# Side-chain swaps in a minibinder against an exonuclease domain-containing protein

The surface this binder covers is mostly helical, with a hydrophobic patch bordered by acidic side chains and histidines. It belongs to an exonuclease domain-containing protein from Rhodospirillales, and the sequence shown may be a single domain of it. All structures and binding effects described here are computed, and none has been measured.

Target sequence: MIQDAPDLSQYVSLDCEASGLEPPARTYPVSVGLCFPDLTTRHWLIRPAEAWLDWPWDPAAETIHGISRELLQSKGLPVEQVAVELADVVAGRTCVSDSDRDIGWIRTLYRAAGQDGAPFPHQEWHNVLEATAKARVSSAIAGLALIDDAVHGARRRFPPTHRADEDARTVMATLRLIAGLDP

Starting binder, 63 residues: MSRIEIIRKYLERNLANGSLTRDDAIEFLRLFAEKIRTSPGGNSPEAQEEYREILRLIEEYQR

Predicted complex (target, then binder):
Amino acid sequence: MIQDAPDLSQYVSLDCEASGLEPPARTYPVSVGLCFPDLTTRHWLIRPAEAWLDWPWDPAAETIHGISRELLQSKGLPVEQVAVELADVVAGRTCVSDSDRDIGWIRTLYRAAGQDGAPFPHQEWHNVLEATAKARVSSAIAGLALIDDAVHGARRRFPPTHRADEDARTVMATLRLIAGLDP
Amino acid sequence: MSRIEIIRKYLERNLANGSLTRDDAIEFLRLFAEKIRTSPGGNSPEAQEEYREILRLIEEYQR
Repeated sequence: MIQDAPDLSQYVSLDCEASGLEPPARTYPVSVGLCFPDLTTRHWLIRPAEAWLDWPWDPAAETIHGISRELLQSKGLPVEQVAVELADVVAGRTCVSDSDRDIGWIRTLYRAAGQDGAPFPHQEWHNVLEATAKARVSSAIAGLALIDDAVHGARRRFPPTHRADEDARTVMATLRLIAGLDP
Repeated sequence: MSRIEIIRKYLERNLANGSLTRDDAIEFLRLFAEKIRTSPGGNSPEAQEEYREILRLIEEYQR
């Protein structure tokens, strides 16, 4: 039996673009994007913190996301401003990302801004996908089919583009499809 | 994250909490492998690697 759609209002999806992938302890976020349950988005470019300036910059990552260090210096916001604005916009919701790398990059942002971590919950999406599916369908197999169809459908509707707000939208669109919301 | 990793983590959780049996998981994985194999682009290197990963997971659950 299909049950009432879960309330997604507690969630906002979050994606980052980064300086590179390796080594993980010396990578930093260069942009952060959010997508709300109504599919509206927010986006920040991040001026690299002083502490990050001697960390590696991966040209392959730059080729993928299209964000140069020059652009970050000229148009990026200071880490302190991004940290405050991000927390204000998240407004106590749980951030959901399709990778725990995004959780690490947000922690790196907040540490650069003088805090121990983000002032909001942030989790990788597996538990949220499962909870959303199980609110809709009673069998575990039906839930898995629903999740797989939604991942595929969201990527077809909103292909990832390597822009953080648009990729966050693909994540939120997946949750929406599982919850039975669809354009 | 890949479709296989999403599927694997879901199956692990639901096997651990008793919501699925191993037989249910194996049956789903066989159907999923066939879906990959018959889909447009199923002969691509990426789809073939997904297919092989599903077969390895089936083998793991049969032990």

The binder meets the target mainly through its first two helices and the loop between them. Target Ala140, Ile141 and Leu144 form the patch, with Glu130, Asp148 and Asp149 around it. Each trial modifies the best design so far and is compared with it.

## Trial 1

What does Y10H/K35I do to the binder?

The pair is predicted to be harmful and is dropped. Binder Tyr10, in helix 1, lies against target Glu130, Ala140, Gly143, Leu144 and Ile147 and hydrogen-bonds to the Ala140 backbone. Lys35, in helix 2, forms salt bridges with target Asp148 and Asp149. The variant has no reliable placement, perhaps because histidine is shorter than tyrosine, or because isoleucine has no charge.

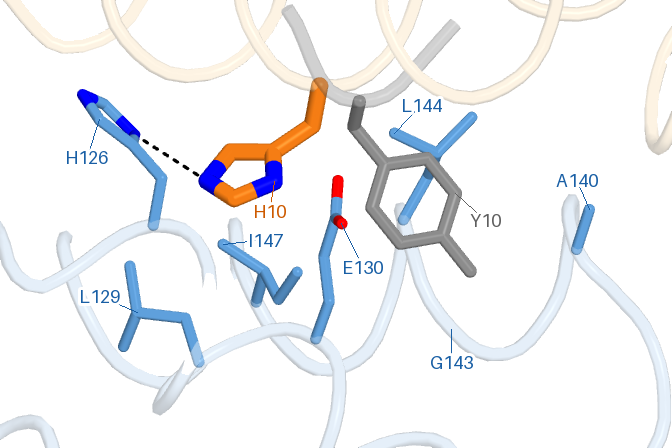
Y10H near target Glu130, Ala140 and Leu144, with the old side chain gray, the new one orange and target residues blue. Dashes in these pictures mark polar contacts in a single prediction; the text goes by what most predictions agree on, which may be fewer bonds.

## Trial 2

How does Y10F/L11Y fare?

It scores below the starting design, which stays. Phenylalanine keeps the ring of binder Tyr10 but lacks its hydroxyl, the likely link to the target backbone. Tyrosine adds bulk and polarity where binder Leu11 rests on target Leu144. Either could explain why the model cannot dock this variant convincingly.

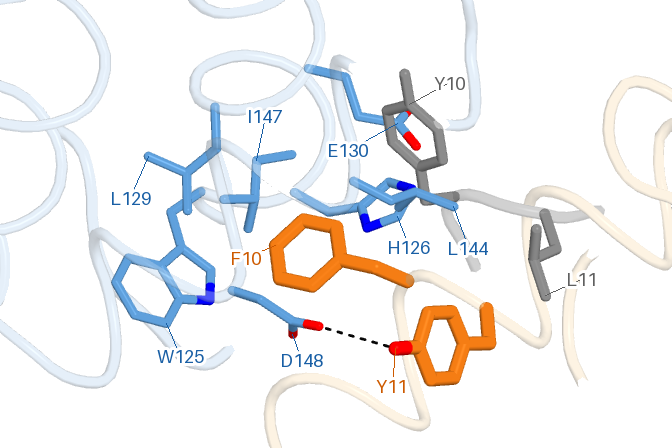
Y10F/L11Y near target Glu130, Leu144 and Ile147.

## Trial 3

What follows from I7V/F28W?

The variant is superior by the score and becomes the best design so far. Binder Val7 still touches target Leu144, and Trp28 in helix 2 covers Ile141 and Leu144 as phenylalanine did. The larger ring may bury more of the patch, but the partners are unchanged and neither swap can be credited alone.

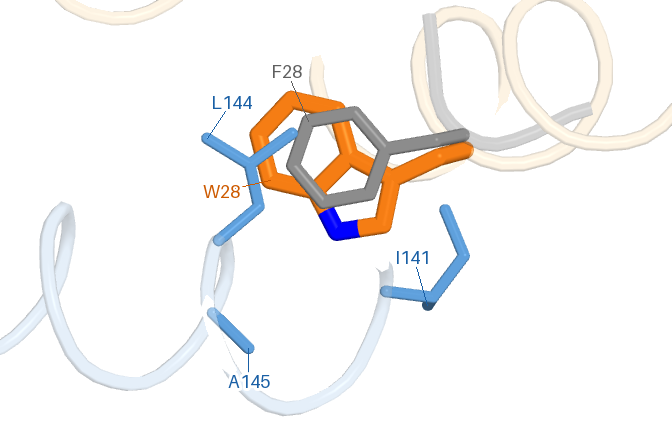
F28W beside target Ile141, Leu144 and Ala145.

## Trial 4

What is the effect of L20I/G41E, both in binder loops?

Together they are predicted to be helpful, and both are kept. Binder Ile20 takes over leucine's contacts with target Ala140 and Ile141, while position 41 has no lasting contact before or after. Binder Asp24 now reaches Ile141 and Trp28 reaches Asp148, suggesting that helix 2 sits more snugly.

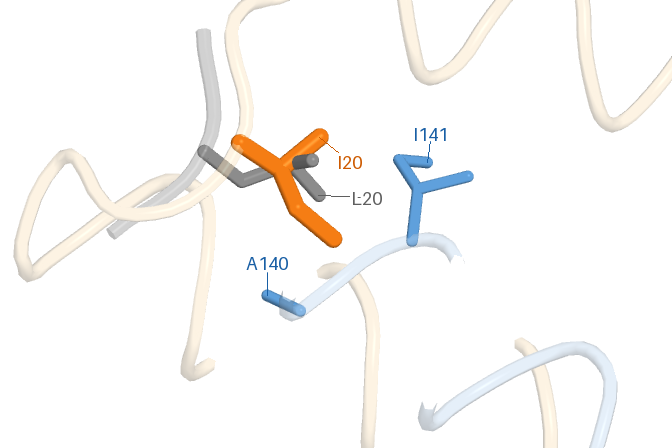
L20I beside target Ala140 and Ile141.

## Trial 5

Where does I6M/S19N leave the design?

It scores far below the best design so far and is discarded. Binder Met6 keeps isoleucine's contacts with target Trp125 and Val151 and adds Leu129. Asn19, like serine, only grazes target Lys134 and Ala140. Binder Tyr10 gains a hydrogen bond to the Leu144 backbone, but Ile20 loses Ala140 and Trp28 loses Asp148. The binder may have shifted, though these changes hardly explain so large a drop.

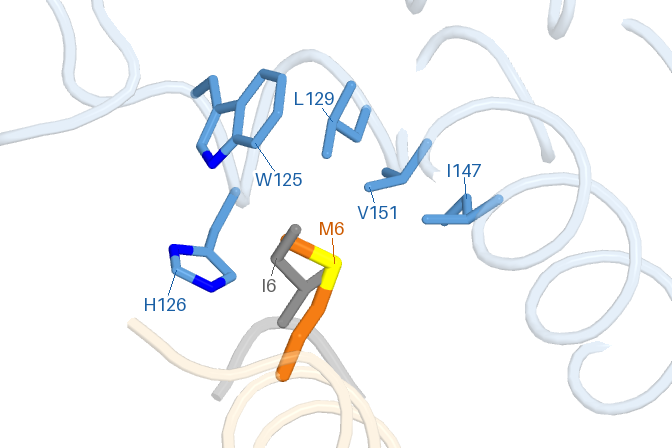
I6M among target Trp125, Leu129 and Val151.

## Trial 6

How does K9R/F32L compare?

It scores above the best design so far and replaces it. Binder Arg9 keeps lysine's salt bridge to target Glu124 and its contact with His126, and adds a hydrogen bond to that histidine. Leu32 only brushes target Asp148, where phenylalanine lay against it, and binder Lys35 loses its bridge to Asp148. Arginine's broad, hydrogen-bonding tip plausibly outweighs these losses, though it is not tested alone.

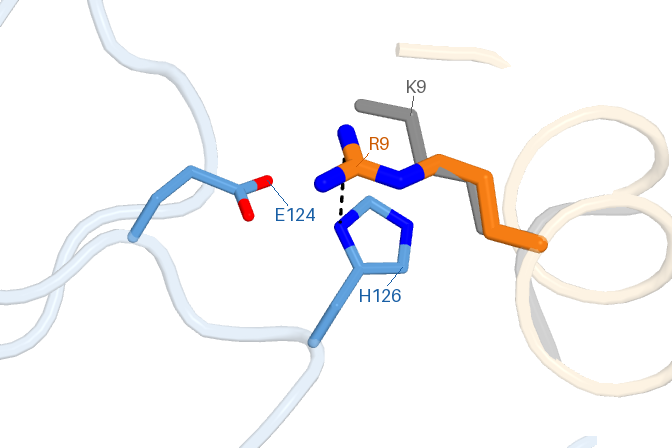
K9R beside target Glu124 and His126.

## Trial 7

What happens with E5K/I20K?

The swaps are predicted to be very harmful and are set aside, with no dependable bound structure. Binder Glu5 scarcely meets target His126, whereas Ile20 sits on Ala140 and Ile141. A charge on that hydrophobic patch seems the likelier problem, although reversing the charge at position 5 may contribute.

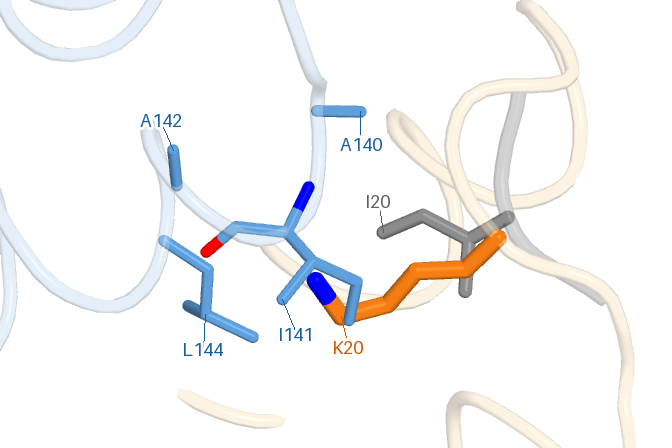
I20K, overlaid on the earlier design's pose, near target Ala140 and Ile141.

## Trial 8

What comes of V7G/D24Y?

This variant is far inferior by the score and is not kept. Glycine removes the side chain with which binder Val7 touches target Leu144, and it tends to destabilize helices. Tyrosine may crowd the spot where binder Asp24 meets target Ile141. No clear binding mode emerges to distinguish these explanations.

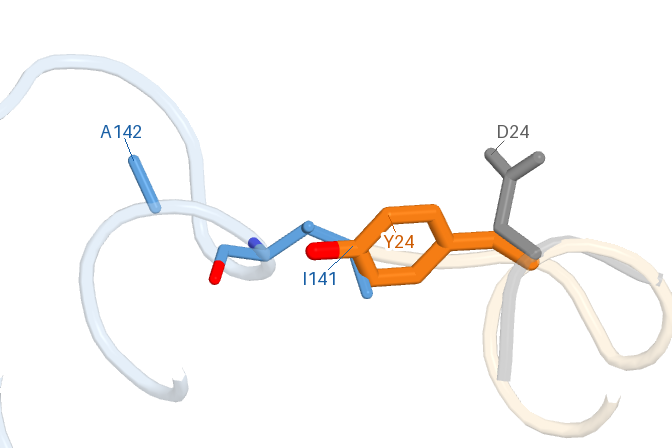
D24Y, overlaid on the earlier design's pose, near target Ile141 and Ala142.

## Trial 9

How does the binder respond to S2G/R13K/N14H/S39G?

The set is predicted to be helpful and is carried forward. Binder Lys13 preserves arginine's salt bridge to target Glu130 and also lies against that residue. His14 keeps asparagine's hydrogen bond to Glu130 and contact with Ala140, but loses the bond to Lys134. Gly2 skims target Arg155, and position 39 still has no stable contact.

Elsewhere, the binder's Met1 backbone hydrogen-bonds to Arg155, Arg3 reaches Val151 and Val7 reaches Asp148. A flexible glycine may let the N-terminus settle closer, but the credit belongs to the whole set.

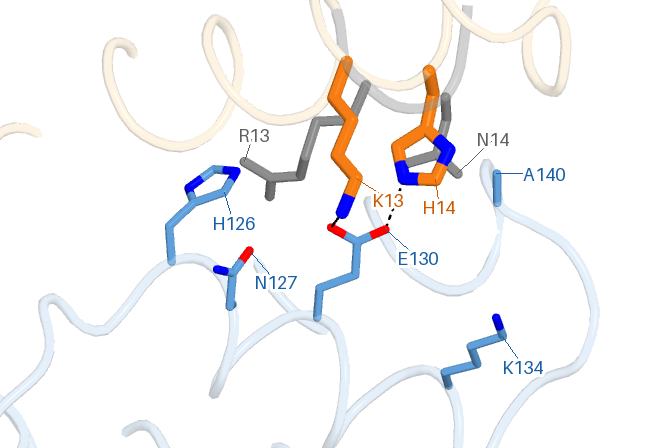
R13K/N14H near target Glu130, Lys134 and Ala140.

## Trial 10

What does Y10V/L32I bring?

It scores far below the best design so far, so it is dropped. Binder Tyr10 by now hydrogen-bonds to the backbone of both target Ala140 and Leu144, and valine offers neither its reach nor its hydroxyl. Isoleucine also reshapes binder position 32, which now rests on target Asp148. The resulting placement is uncertain.

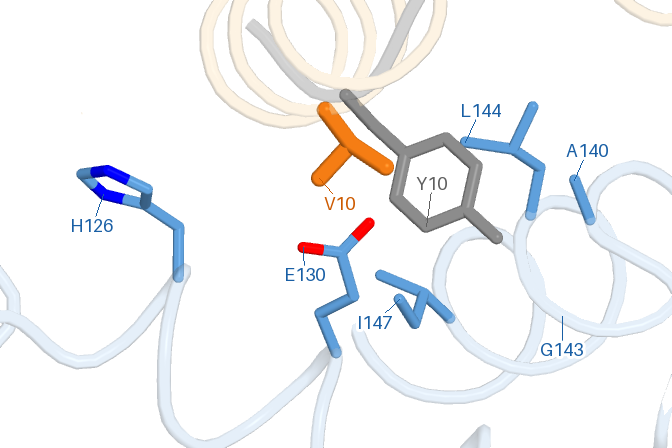
Y10V near target Ala140, Gly143, Leu144 and Ile147.

## Trial 11

How does H14K/W28V turn out?

The pair is far inferior by the score and is discarded, lacking a trustworthy docked structure. Binder Trp28 spans target Ile141, Leu144, Ala145 and Asp148, an area valine probably cannot cover. Lysine could pair with target Glu130, but may not reproduce the way binder His14 bonds to it while resting on Ala140.

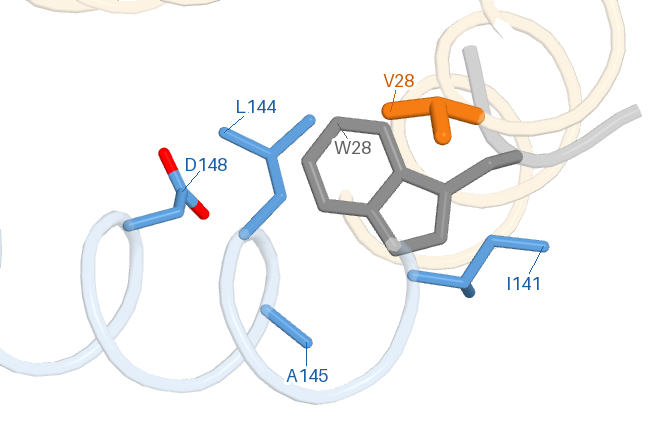
W28V near target Ile141, Leu144, Ala145 and Asp148.

## Trial 12

What is the result of G2Q/L11Y/K13A/L32V?

The combination is predicted to be strongly harmful and is not adopted. Binder Ala13 cannot form lysine's bridge to target Glu130, and Tyr11 again puts a bulky ring where leucine meets Leu144. Val32 shortens the side chain facing Asp148, and Gln2 reduces flexibility near Arg155. With no credible pose, the cause remains open.

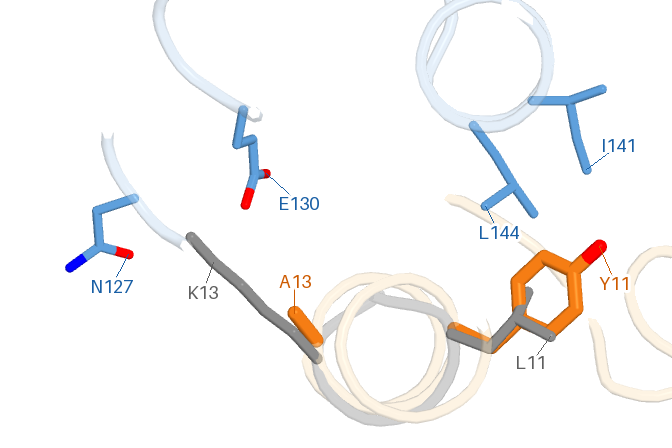
K13A/L11Y, overlaid on the earlier design's pose, near target Glu130 and Leu144.

## Trial 13

How does R3D/Y10F/S19T/W28F perform?

It scores far below the best design so far, which stands. Binder Arg3 forms a salt bridge with target Asp148, touches Val151 and hydrogen-bonds to His152, so aspartate there would probably be repelled by Asp148. Position 10 loses its hydroxyl, position 28 returns to a smaller ring, and Thr19 replaces a serine that merely grazes target Ala140. The model finds no convincing fit.

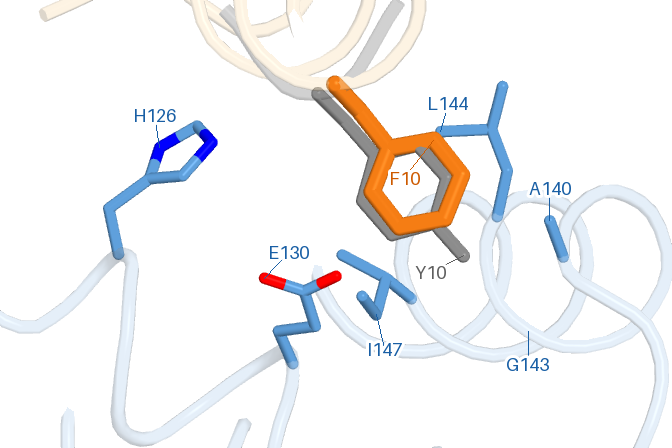
Y10F near target Ala140, Leu144 and Ile147.

## Trial 14

What changes with Y10H/L32Q?

The variant is far inferior by the score and is dropped. Binder His10 hydrogen-bonds to target Glu130 and touches His126, Leu129 and Ile147, giving up tyrosine's hold on Ala140, Gly143 and Leu144. Gln32 makes only faint contact with Asp148. Binder Lys13 trades its Glu130 bridge for a hydrogen bond to Asn127, while Val7 leaves Leu144 and Ile20 leaves Ala140. The new polar bonds apparently cannot make up for loosening the hydrophobic contacts.

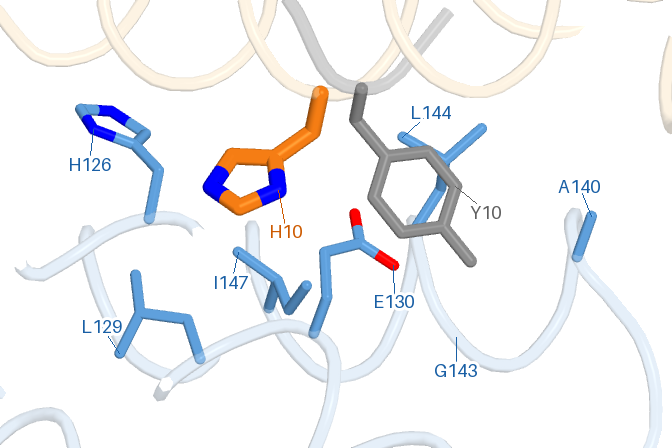
Y10H near target His126, Leu129, Glu130 and Ile147.

## Trial 15

What should we expect from Y10L/W28K?

These swaps are predicted to be very harmful and are left behind, with no secure placement. Both binder rings flanking target Leu144 disappear. Leucine is hydrophobic, but its side chain cannot hydrogen-bond, and lysine brings a charge toward Ile141 and Ala145, probably too costly even with Asp148 nearby.

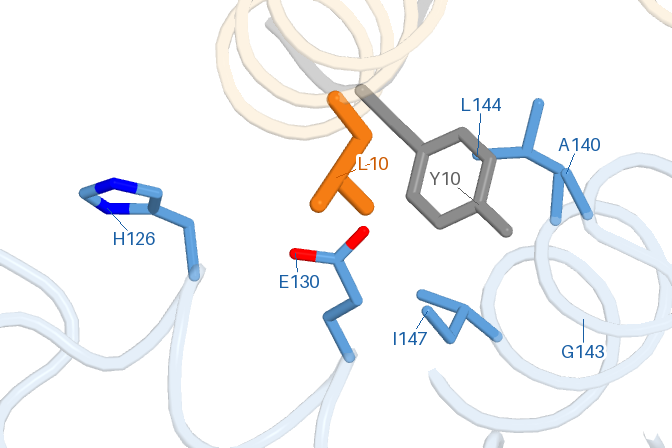
Y10L near target Ala140, Gly143 and Leu144.

## Trial 16

What difference does G2R/K35Y make?

It scores far below the best design so far and is not kept. Tyrosine cannot form binder Lys35's salt bridge with target Asp149, and Arg2 brings a positive charge near target Arg155. Either might account for the absence of a well-defined complex.

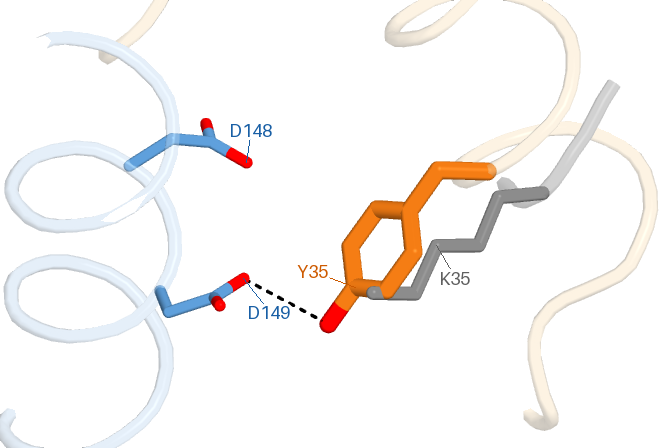
K35Y near target Asp148 and Asp149.

## What this target wants from a binder

The overall best design comes from trial 9 and scores far above the start. It carries S2G/I7V/K9R/R13K/N14H/L20I/F28W/F32L/S39G/G41E.

Final binder: MGRIEIVRRYLEKHLANGSITRDDAIEWLRLLAEKIRTGPEGNSPEAQEEYREILRLIEEYQR

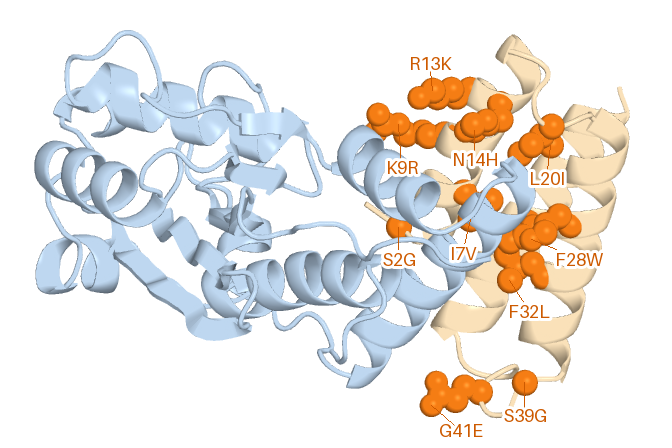
The final complex, with the target pale blue, the binder pale orange and side chains that differ from the start as orange spheres.

The predictions favor tyrosine at binder position 10, combining broad packing with hydrogen bonds to the target backbone, and tryptophan at 28, covering Ile141 and Leu144. Aliphatic side chains at 6, 7, 11, 20 and 32 complete the packing.

Around this core, they favor complementary charges: binder Arg3 with target Asp148, Arg9 with Glu124, Lys13 with Glu130, and Lys35 with Asp149. Binder His14 also hydrogen-bonds to Glu130, Glu41 pairs with Arg156 in the final model, and Gly2 may help the N-terminus approach Arg155.

They disfavor replacing Tyr10, shrinking Trp28, putting tyrosine at 11, placing lysine on the hydrophobic patch, and removing the positive charges at 3, 13 or 35. Because every trial combines swaps, each of these preferences is an inference.